Target (plasmid maintenance system killer, a bacterial protein): MHIGTFRHRGLKRLYEDDDGSLLPAGSVRKLKAILAALQFADNLSQVQTVPGWKLHPLRGGRKGQYSITVTGNWRVTFTFKGNVVTDLNFEDYH

Starting nanobody: QVQLVESGGGLVQPGRSLRLSCAASGYPSRISYTAWYRQAPGKQRELVASIILAAIKNYADSVKGRFTISRDNGKNTVYLQMNSLKPEDTAVYYCNVNKKDYWGQGTQVTVSS

Modelled complex:
Amino acid sequence: MHIGTFRHRGLKRLYEDDDGSLLPAGSVRKLKAILAALQFADNLSQVQTVPGWKLHPLRGGRKGQYSITVTGNWRVTFTFKGNVVTDLNFEDYH
Amino acid sequence: QVQLVESGGGLVQPGRSLRLSCAASGYPSRISYTAWYRQAPGKQRELVASIILAAIKNYADSVKGRFTISRDNGKNTVYLQMNSLKPEDTAVYYCNVNKKDYWGQGTQVTVSS
């Protein structure tokens, strides 16, 4: 799998520069693990094996997107097509 | 300068165990992915096991339930515990980090009566 694009500047900075300063300090370790999984896993099925991440596809107007639980209501979301991860975002899910 | 050092190989009887170690130094970025490959004479190099950080592990079908990959969180070292070894596990074992085209000399594993 490959990481293509980011919607969230803090995630991009963490990925490219190993700089978590735009992210909640308590979430940086898990966000690094999620980014490493999305970069190096062969497929989403390998990512889905991680307990507590609750990787699942989104529905309706967000069809084509996936969600990983970070903490509380906070999620990493992304689009997945052609073995490429795009539109990586870190968002508060209501 | 990137340096990969595989160790822990040897000659053992069928049914015995070995533990391989992969140590990497001089790597310019953090190591998030490590994989063990093996290559027997006249065969292609094949993936044996992989680990992403300390969380996501994957294994070739031929080694599932017998081999375990692990990572020391405090060190840049990845291990392959090989139990119930068989003659068909005989190969040179290599580690690879971050899917880059850097290879060490490998460590020979020979399983023979």
């Amino acid at each position: 799998m490959h990481i293509g694009t980011f919607r969230h500047r803090g995630l991009k900075r963490l990925y490219e520069d190993d700089d978590g300063s735009l992210l909640p300090a308590g979430s940086v370790r898990k966000l690094k693990a999620i980014l490493a999984a999305l970069q190096f896993a062969d497929n989403l099925s390998q990512v889905q094996t991680v307990p507590g991440w609750k990787l699942h596809p989104l529905r309706g107007g967000r069809k084509g997107q996936y969600s990983i639980t970070v903490t509380g209501n906070w999620r990493v979301t992304f689009t997945f097509k052609g073995n490429v991860v795009t539109d990586l975002n870190f968002e508060d899910y209501h | 300068q990137v340096q990969l050092v595989e160790s822990g190989g040897g000659l053992v009887q069928p049914g015995r165990s070995l533990r391989l170690s992969c140590a990497a130094s001089g790597y310019p970025s953090r190591i998030s992915y490590t994989a063990w490959y093996r290559q027997a004479p006249g065969k292609q190099r094949e993936l044996v096991a992989s680990i992403i950080l300390a969380a996501i592990k994957n294994y070739a079908d031929s080694v599932k339930g017998r081999f375990t990959i692990s990572r020391d969180n405090g060190k840049n070292t990845v291990y392959l515990q090989m139990n119930s070894l068989k003659p068909e596990d005989t190969a040179v074992y290599y580690c690879n980090v971050n899917k880059k085209d850097y290879w060490g000399q490998g460590t020979q594993v020979t399983v023979s009566s």

The site comprised the target's helical residues A33, A36, A37, F40, Q46, V47 and T49, and its loop residues A41, D42, V50 and W53. Numbering runs sequentially along each chain, without an antibody scheme. All structures and effects came from computational prediction, and none was measured. Each variant was built on the best design so far, the incumbent, and compared with it.

The first variant, I52→Y, replaced a CDR2 isoleucine that lay against target A36, A37, F40 and A41. It was predicted to bind far worse, and the starting design remained the incumbent. No reliable pose emerged. Alanines expose a shallow surface near the backbone, which probably left too little room for a tyrosine ring.

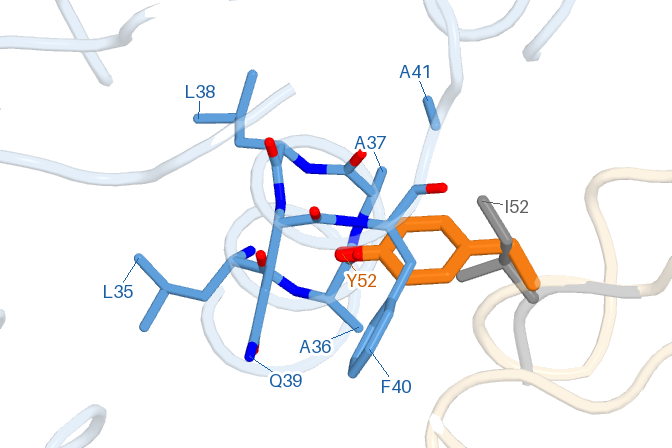
I52→Y laid onto the earlier pose near target A36, A37, F40 and A41, with the old side chain gray, the new one orange and target residues blue. The close-ups each come from a single predicted structure, whose polar contacts are dashed; the text goes by what most predictions agree on, which may be fewer bonds.

A54→E + K57→S changed two CDR2 residues that had no steady contact with the target. This variant was predicted to bind better and became the incumbent. Neither new residue engaged the target, but binder A55 now touched target W53, while binder I56 left target A37. The loop may have settled differently, though the effect could not be assigned to either substitution.

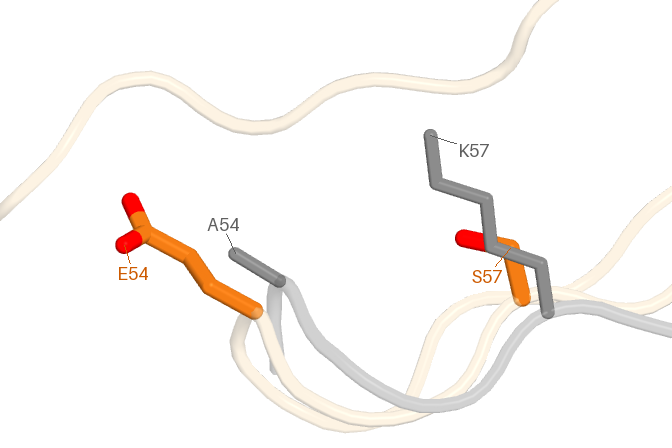
A54→E + K57→S, with no target residue close enough to draw.

In CDR1, S29→I put a branched hydrophobic side chain where serine had made no lasting target contact. The variant was predicted to bind worse and was dropped. Isoleucine made none either, so the contacts did not explain the loss.

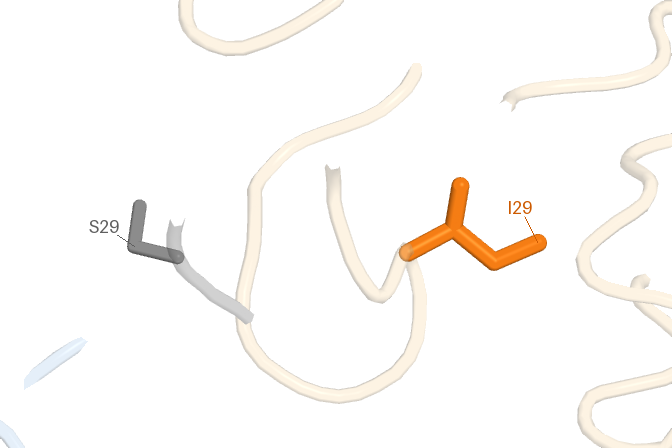
S29→I, with the old binder laid onto the new pose and no target residue close enough to draw.

R30→D + S32→W altered an arginine lying near the like-charged target K32 and a serine resting on target F40. Predicted binding was far worse, so the incumbent stood. The aspartate now sat near target D18, exchanging one like-charge pairing for another, and the tryptophan spread over target K32, A36 and F40. Repulsion, crowding or both could have been responsible.

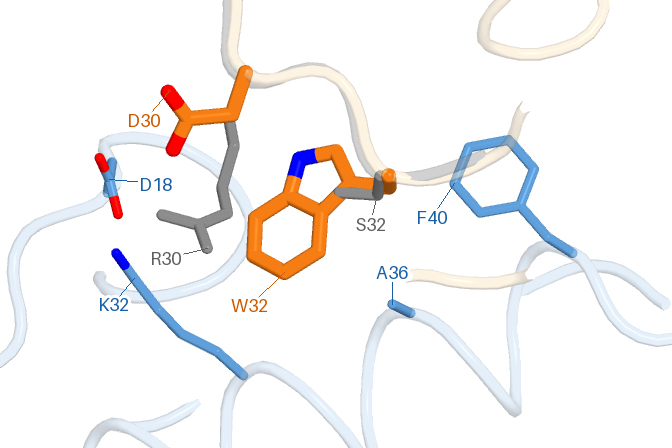
R30→D + S32→W with target D18, K32, A36 and F40.

K99→L replaced a CDR3 lysine that lay along target F40, hydrogen-bonded to its backbone and formed a salt bridge with target D42. The variant was predicted to bind far worse and was discarded. Leucine still touched F40 but could make neither polar interaction, and binder A55 lost target W53. The lysine's charged tip therefore seemed to supply something that hydrophobic contact could not.

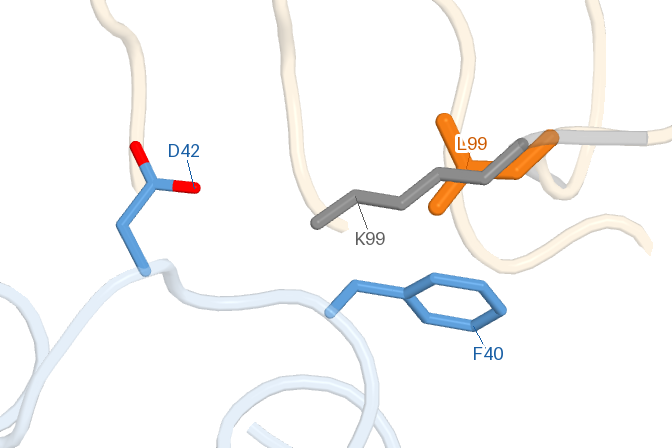
K99→L with target F40 and D42.

I52→V + L53→G + A55→G shortened three CDR2 side chains. I52 had covered target A36, A37, F40 and A41, L53 had met target A33 and A36, and A55 had touched target W53. Together the substitutions were predicted to make binding far worse, and none was kept. Valine reached only F40, the glycines made no steady contact, and binder K99 lost its salt bridge. Stripping away so much nonpolar surface, and perhaps loosening the loop, was the likely cause.

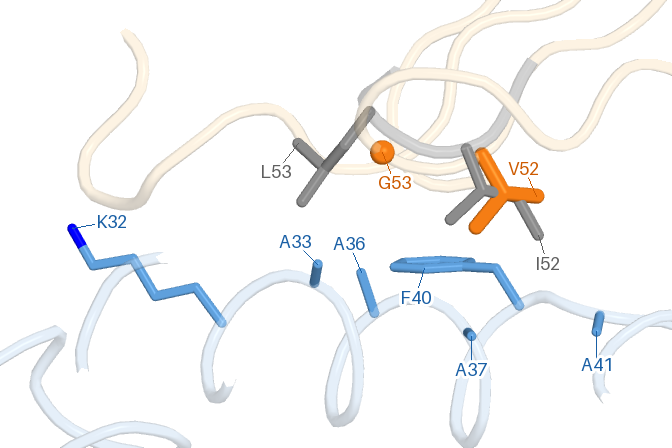
I52→V and L53→G with target A33, A36, A37, F40 and A41.

I56→Q made a polar residue of the CDR2 isoleucine that rested against target Q46 and V50. This variant, predicted to bind far worse, did not replace the incumbent. Glutamine hydrogen-bonded to the Q46 backbone but gave up the packing, and binder A55 slipped off target W53. The new bond apparently could not make up for the lost nonpolar contact.

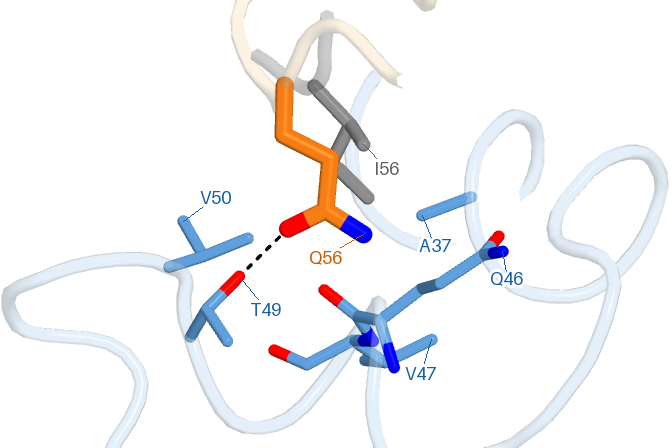
I56→Q with target Q46, V47, T49 and V50.

A55→L enlarged the CDR2 alanine that touched target W53. The variant was predicted to bind better and took over as incumbent. Leucine had the same partner, and its longer side chain probably covered more of the indole ring than a methyl group could.

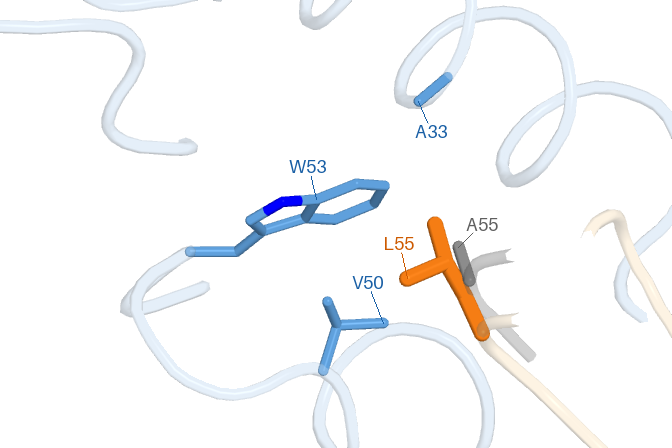
A55→L with target A33, V50 and W53.

S32→K + I52→V lengthened the serine on target F40 and trimmed the isoleucine spanning target A36, A37, F40 and A41. The pair was predicted to bind about as well as the incumbent, which stayed. Both new residues touched A36 and F40. The lysine's aliphatic stem may have made up for surface that valine no longer covered.

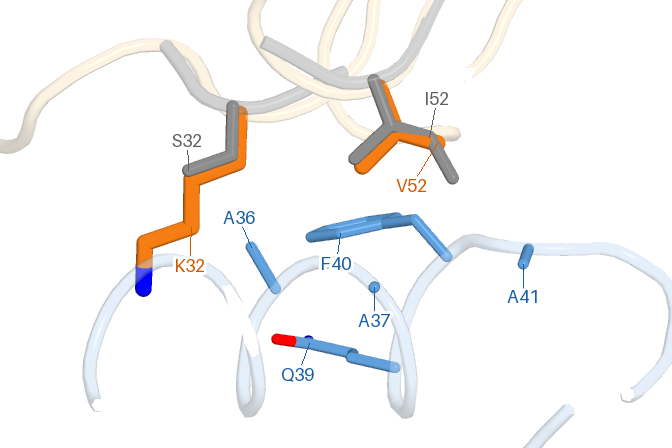
S32→K + I52→V with target A36, A37, F40 and A41.

R30→K + Y33→R + T34→M changed three CDR1 residues, of which only Y33 was then in steady contact, against target F40. Binding was predicted to be better, and all three were carried into the new incumbent. Arginine took over the F40 contact, while lysine and methionine stayed clear of the target. The contacts offered no clear reason for the gain.

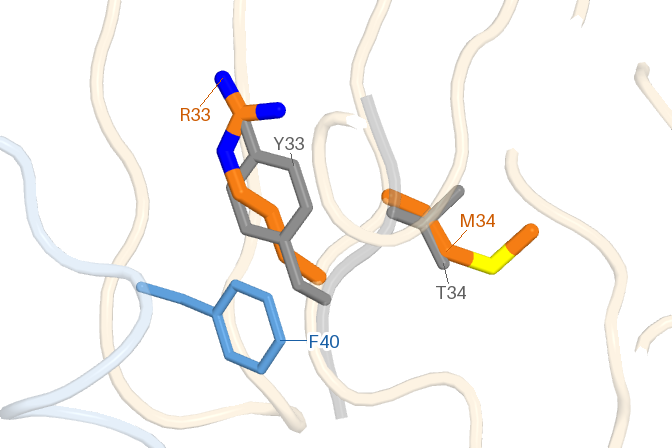
Y33→R and T34→M with target F40.

I52→V was then tested alone, in an incumbent whose isoleucine touched target F40 and A41. It was predicted to bind worse, and isoleucine was retained. Valine kept only F40, and binder K99 stopped packing against that residue. Binder I56 reached target V47 and binder N58 gained a hydrogen bond to target D42, but these apparently did not offset a looser fit around F40.

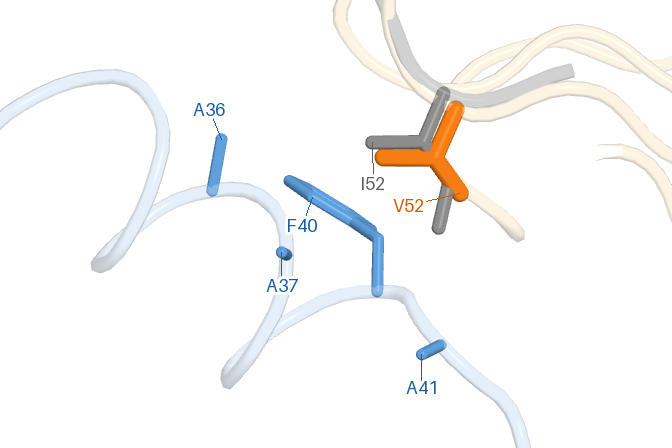
I52→V with target A36, A37, F40 and A41.

S32→W + N58→S replaced the serine on target F40 and a CDR2 asparagine that lay against target Q46 and hydrogen-bonded to it. The variant was predicted to bind far worse and was set aside. S58 preserved both interactions, and binder R33 gained a salt bridge with target D42. However, the tryptophan extended onto target A36, which binder L53 lost. Both variants carrying W32 fared poorly, suggesting excess bulk, although neither isolated it.

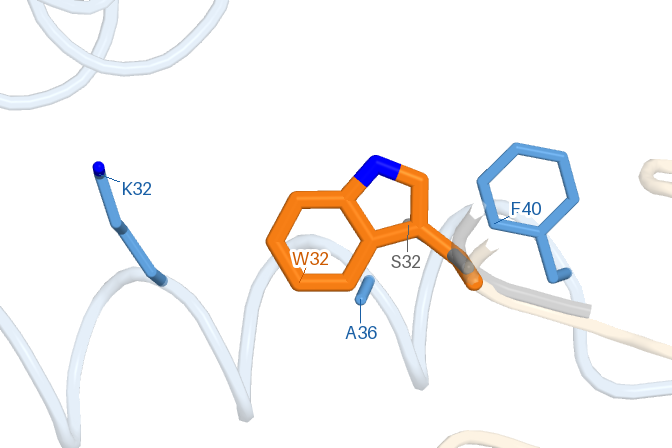
S32→W with target K32, A36 and F40.

L53→N + N98→L + K99→R altered the leucine on target A33 and A36, a CDR3 asparagine on target F40, and the lysine bonded to target F40 and D42. The prediction was for far worse binding, leaving the incumbent in place. Arginine reproduced the lysine's interactions and L98 still met F40, though binder S32 no longer did. N53 only grazed the two alanines. A polar amide on that nonpolar surface was a plausible cause, but the CDR3 substitutions could not be cleared.

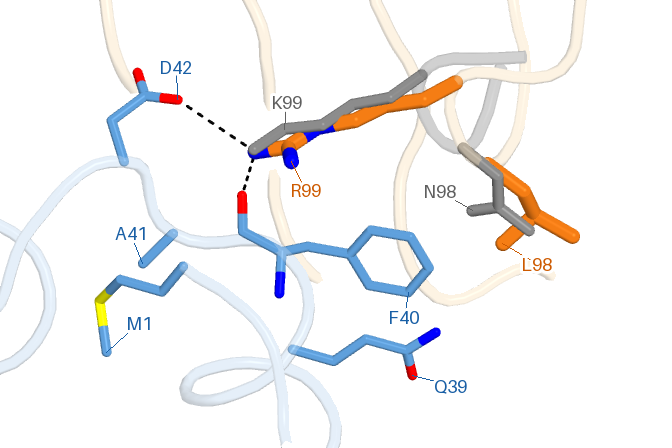
N98→L and K99→R with target F40, A41 and D42.

S32→V + I56→S + N98→L changed two residues touching target F40, along with the isoleucine on target Q46 and V50. This combination was predicted to bind worse and was not adopted. V32 and L98 both met F40, and S56 hydrogen-bonded to target Q46 and T49 but left V50. Binder R33, L47 and S50 picked up target D42, while binder K99 lost both polar interactions and binder L53 lost target A36. The new contacts seemed to be worth less than those they displaced.

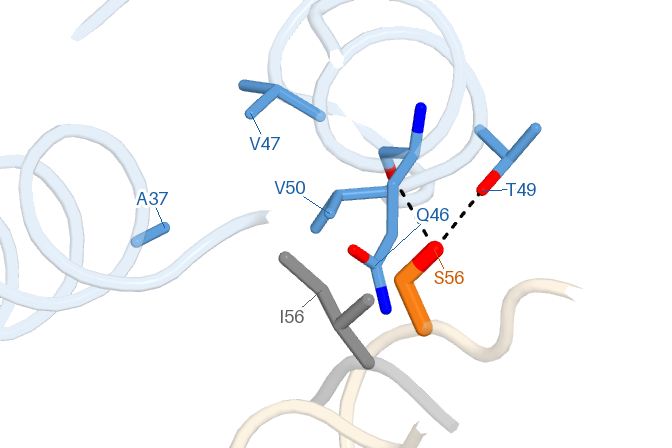
I56→S with target Q46, V47, T49 and V50.

L55→I + N58→G moved the branch point of the leucine on target W53 and removed the side chain bonded to target Q46. Predicted to bind worse, the variant was dropped. Isoleucine had no steady contact, and glycine scarcely reached Q46. Either loss may have outweighed the new polar interactions, from binder R33 to target D42 and from binder S50 to target D42 and Q46.

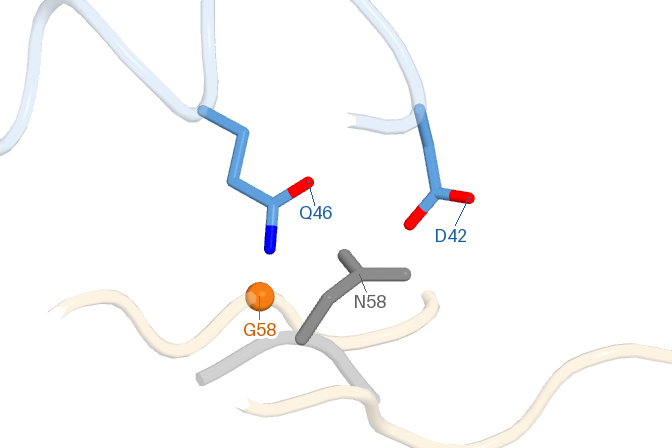
N58→G with target D42 and Q46.

I52→L + L53→F + K99→P replaced the isoleucine on target F40 and A41, the leucine on target A33 and A36, and the lysine bonded to target F40 and D42. The variant was predicted to bind far worse, and the incumbent held. The pose shifted: L52 only brushed target A37, F53 kept just A33, and proline touched F40 without either polar interaction. Binder L55 also lost target W53. With so much disturbed, no single substitution could be blamed.

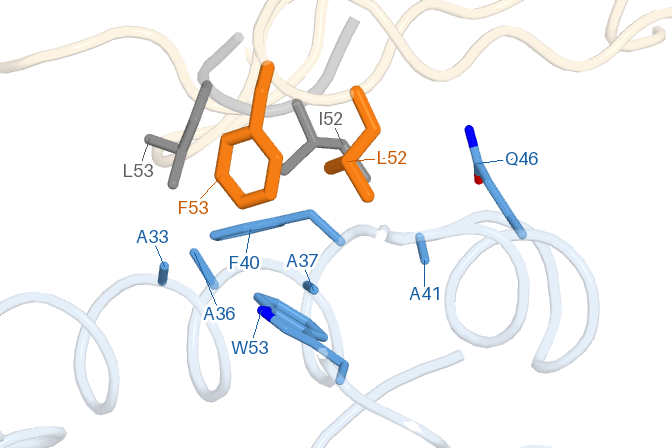
I52→L and L53→F with target A33, A36, A37, F40 and A41.

R33→Y + S57→K restored two starting residues, replacing the arginine on target F40 and a serine with no steady contact. Predicted binding was essentially unchanged, and the incumbent was kept. Tyrosine touched F40 again, and lysine stayed off the target. Unless the two effects cancelled, the earlier gains probably owed more to the substitutions that had accompanied R33 and S57.

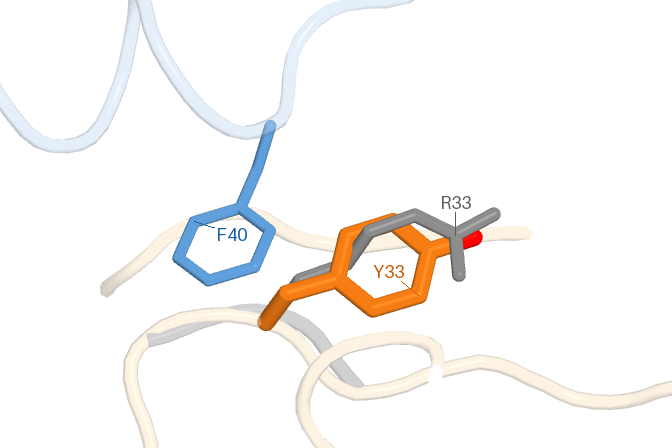
R33→Y with target F40.

L53→I + L55→Y replaced one leucine on target A33 and A36 and another on target W53. This variant was predicted to bind far worse and was discarded. Isoleucine held only A33, and tyrosine met target V50 instead of W53. Both new residues were largely hydrophobic, so shape probably mattered at one or both positions.

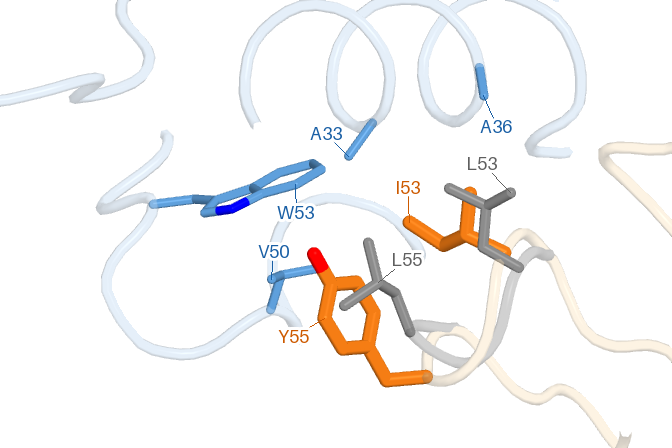
L53→I + L55→Y with target A33, A36, V50 and W53.

The best design overall carried R30→K + Y33→R + T34→M + A54→E + A55→L + K57→S. It had a confidently modelled interface and was predicted to bind far better than the starting nanobody.

Final nanobody: QVQLVESGGGLVQPGRSLRLSCAASGYPSKISRMAWYRQAPGKQRELVASIILELISNYADSVKGRFTISRDNGKNTVYLQMNSLKPEDTAVYYCNVNKKDYWGQGTQVTVSS

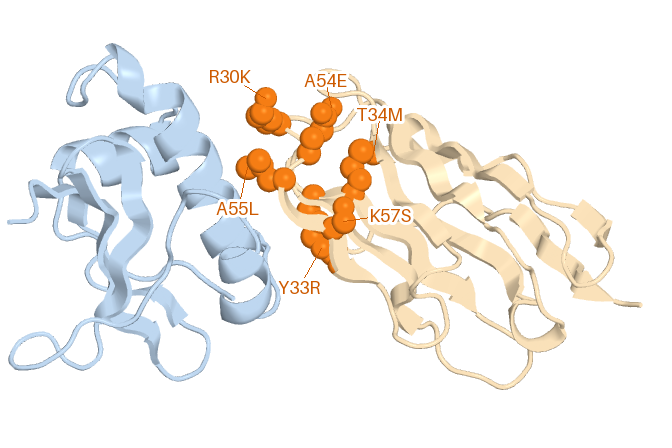
The final complex, with the target pale blue, the binder pale orange and side chains that differ from the start as orange spheres.

Against this target, the predictions favored closely fitted aliphatic side chains in CDR2: I52 on target F40 and A41, L53 on target A33 and A36, L55 on target W53, and I56 on target Q46 and V50. Binder N58 added a hydrogen bond to target Q46. Binder S32, R33 and N98 also gathered around target F40, and tyrosine appeared acceptable at 33. At binder position 99, the predictions favored a long, positively charged side chain reaching both the target's F40 backbone and D42. Lysine did this, and arginine made the same contacts, though only in a variant that fared poorly.

Single substitutions argued against tyrosine or valine at binder position 52, glutamine at 56, leucine at 99 and isoleucine at 29. Combined substitutions cast less certain doubt on tryptophan at 32 and on replacing either leucine at 53 or 55. Extra hydrogen bonds and salt bridges did not improve predicted binding in variants that also gave up nonpolar packing.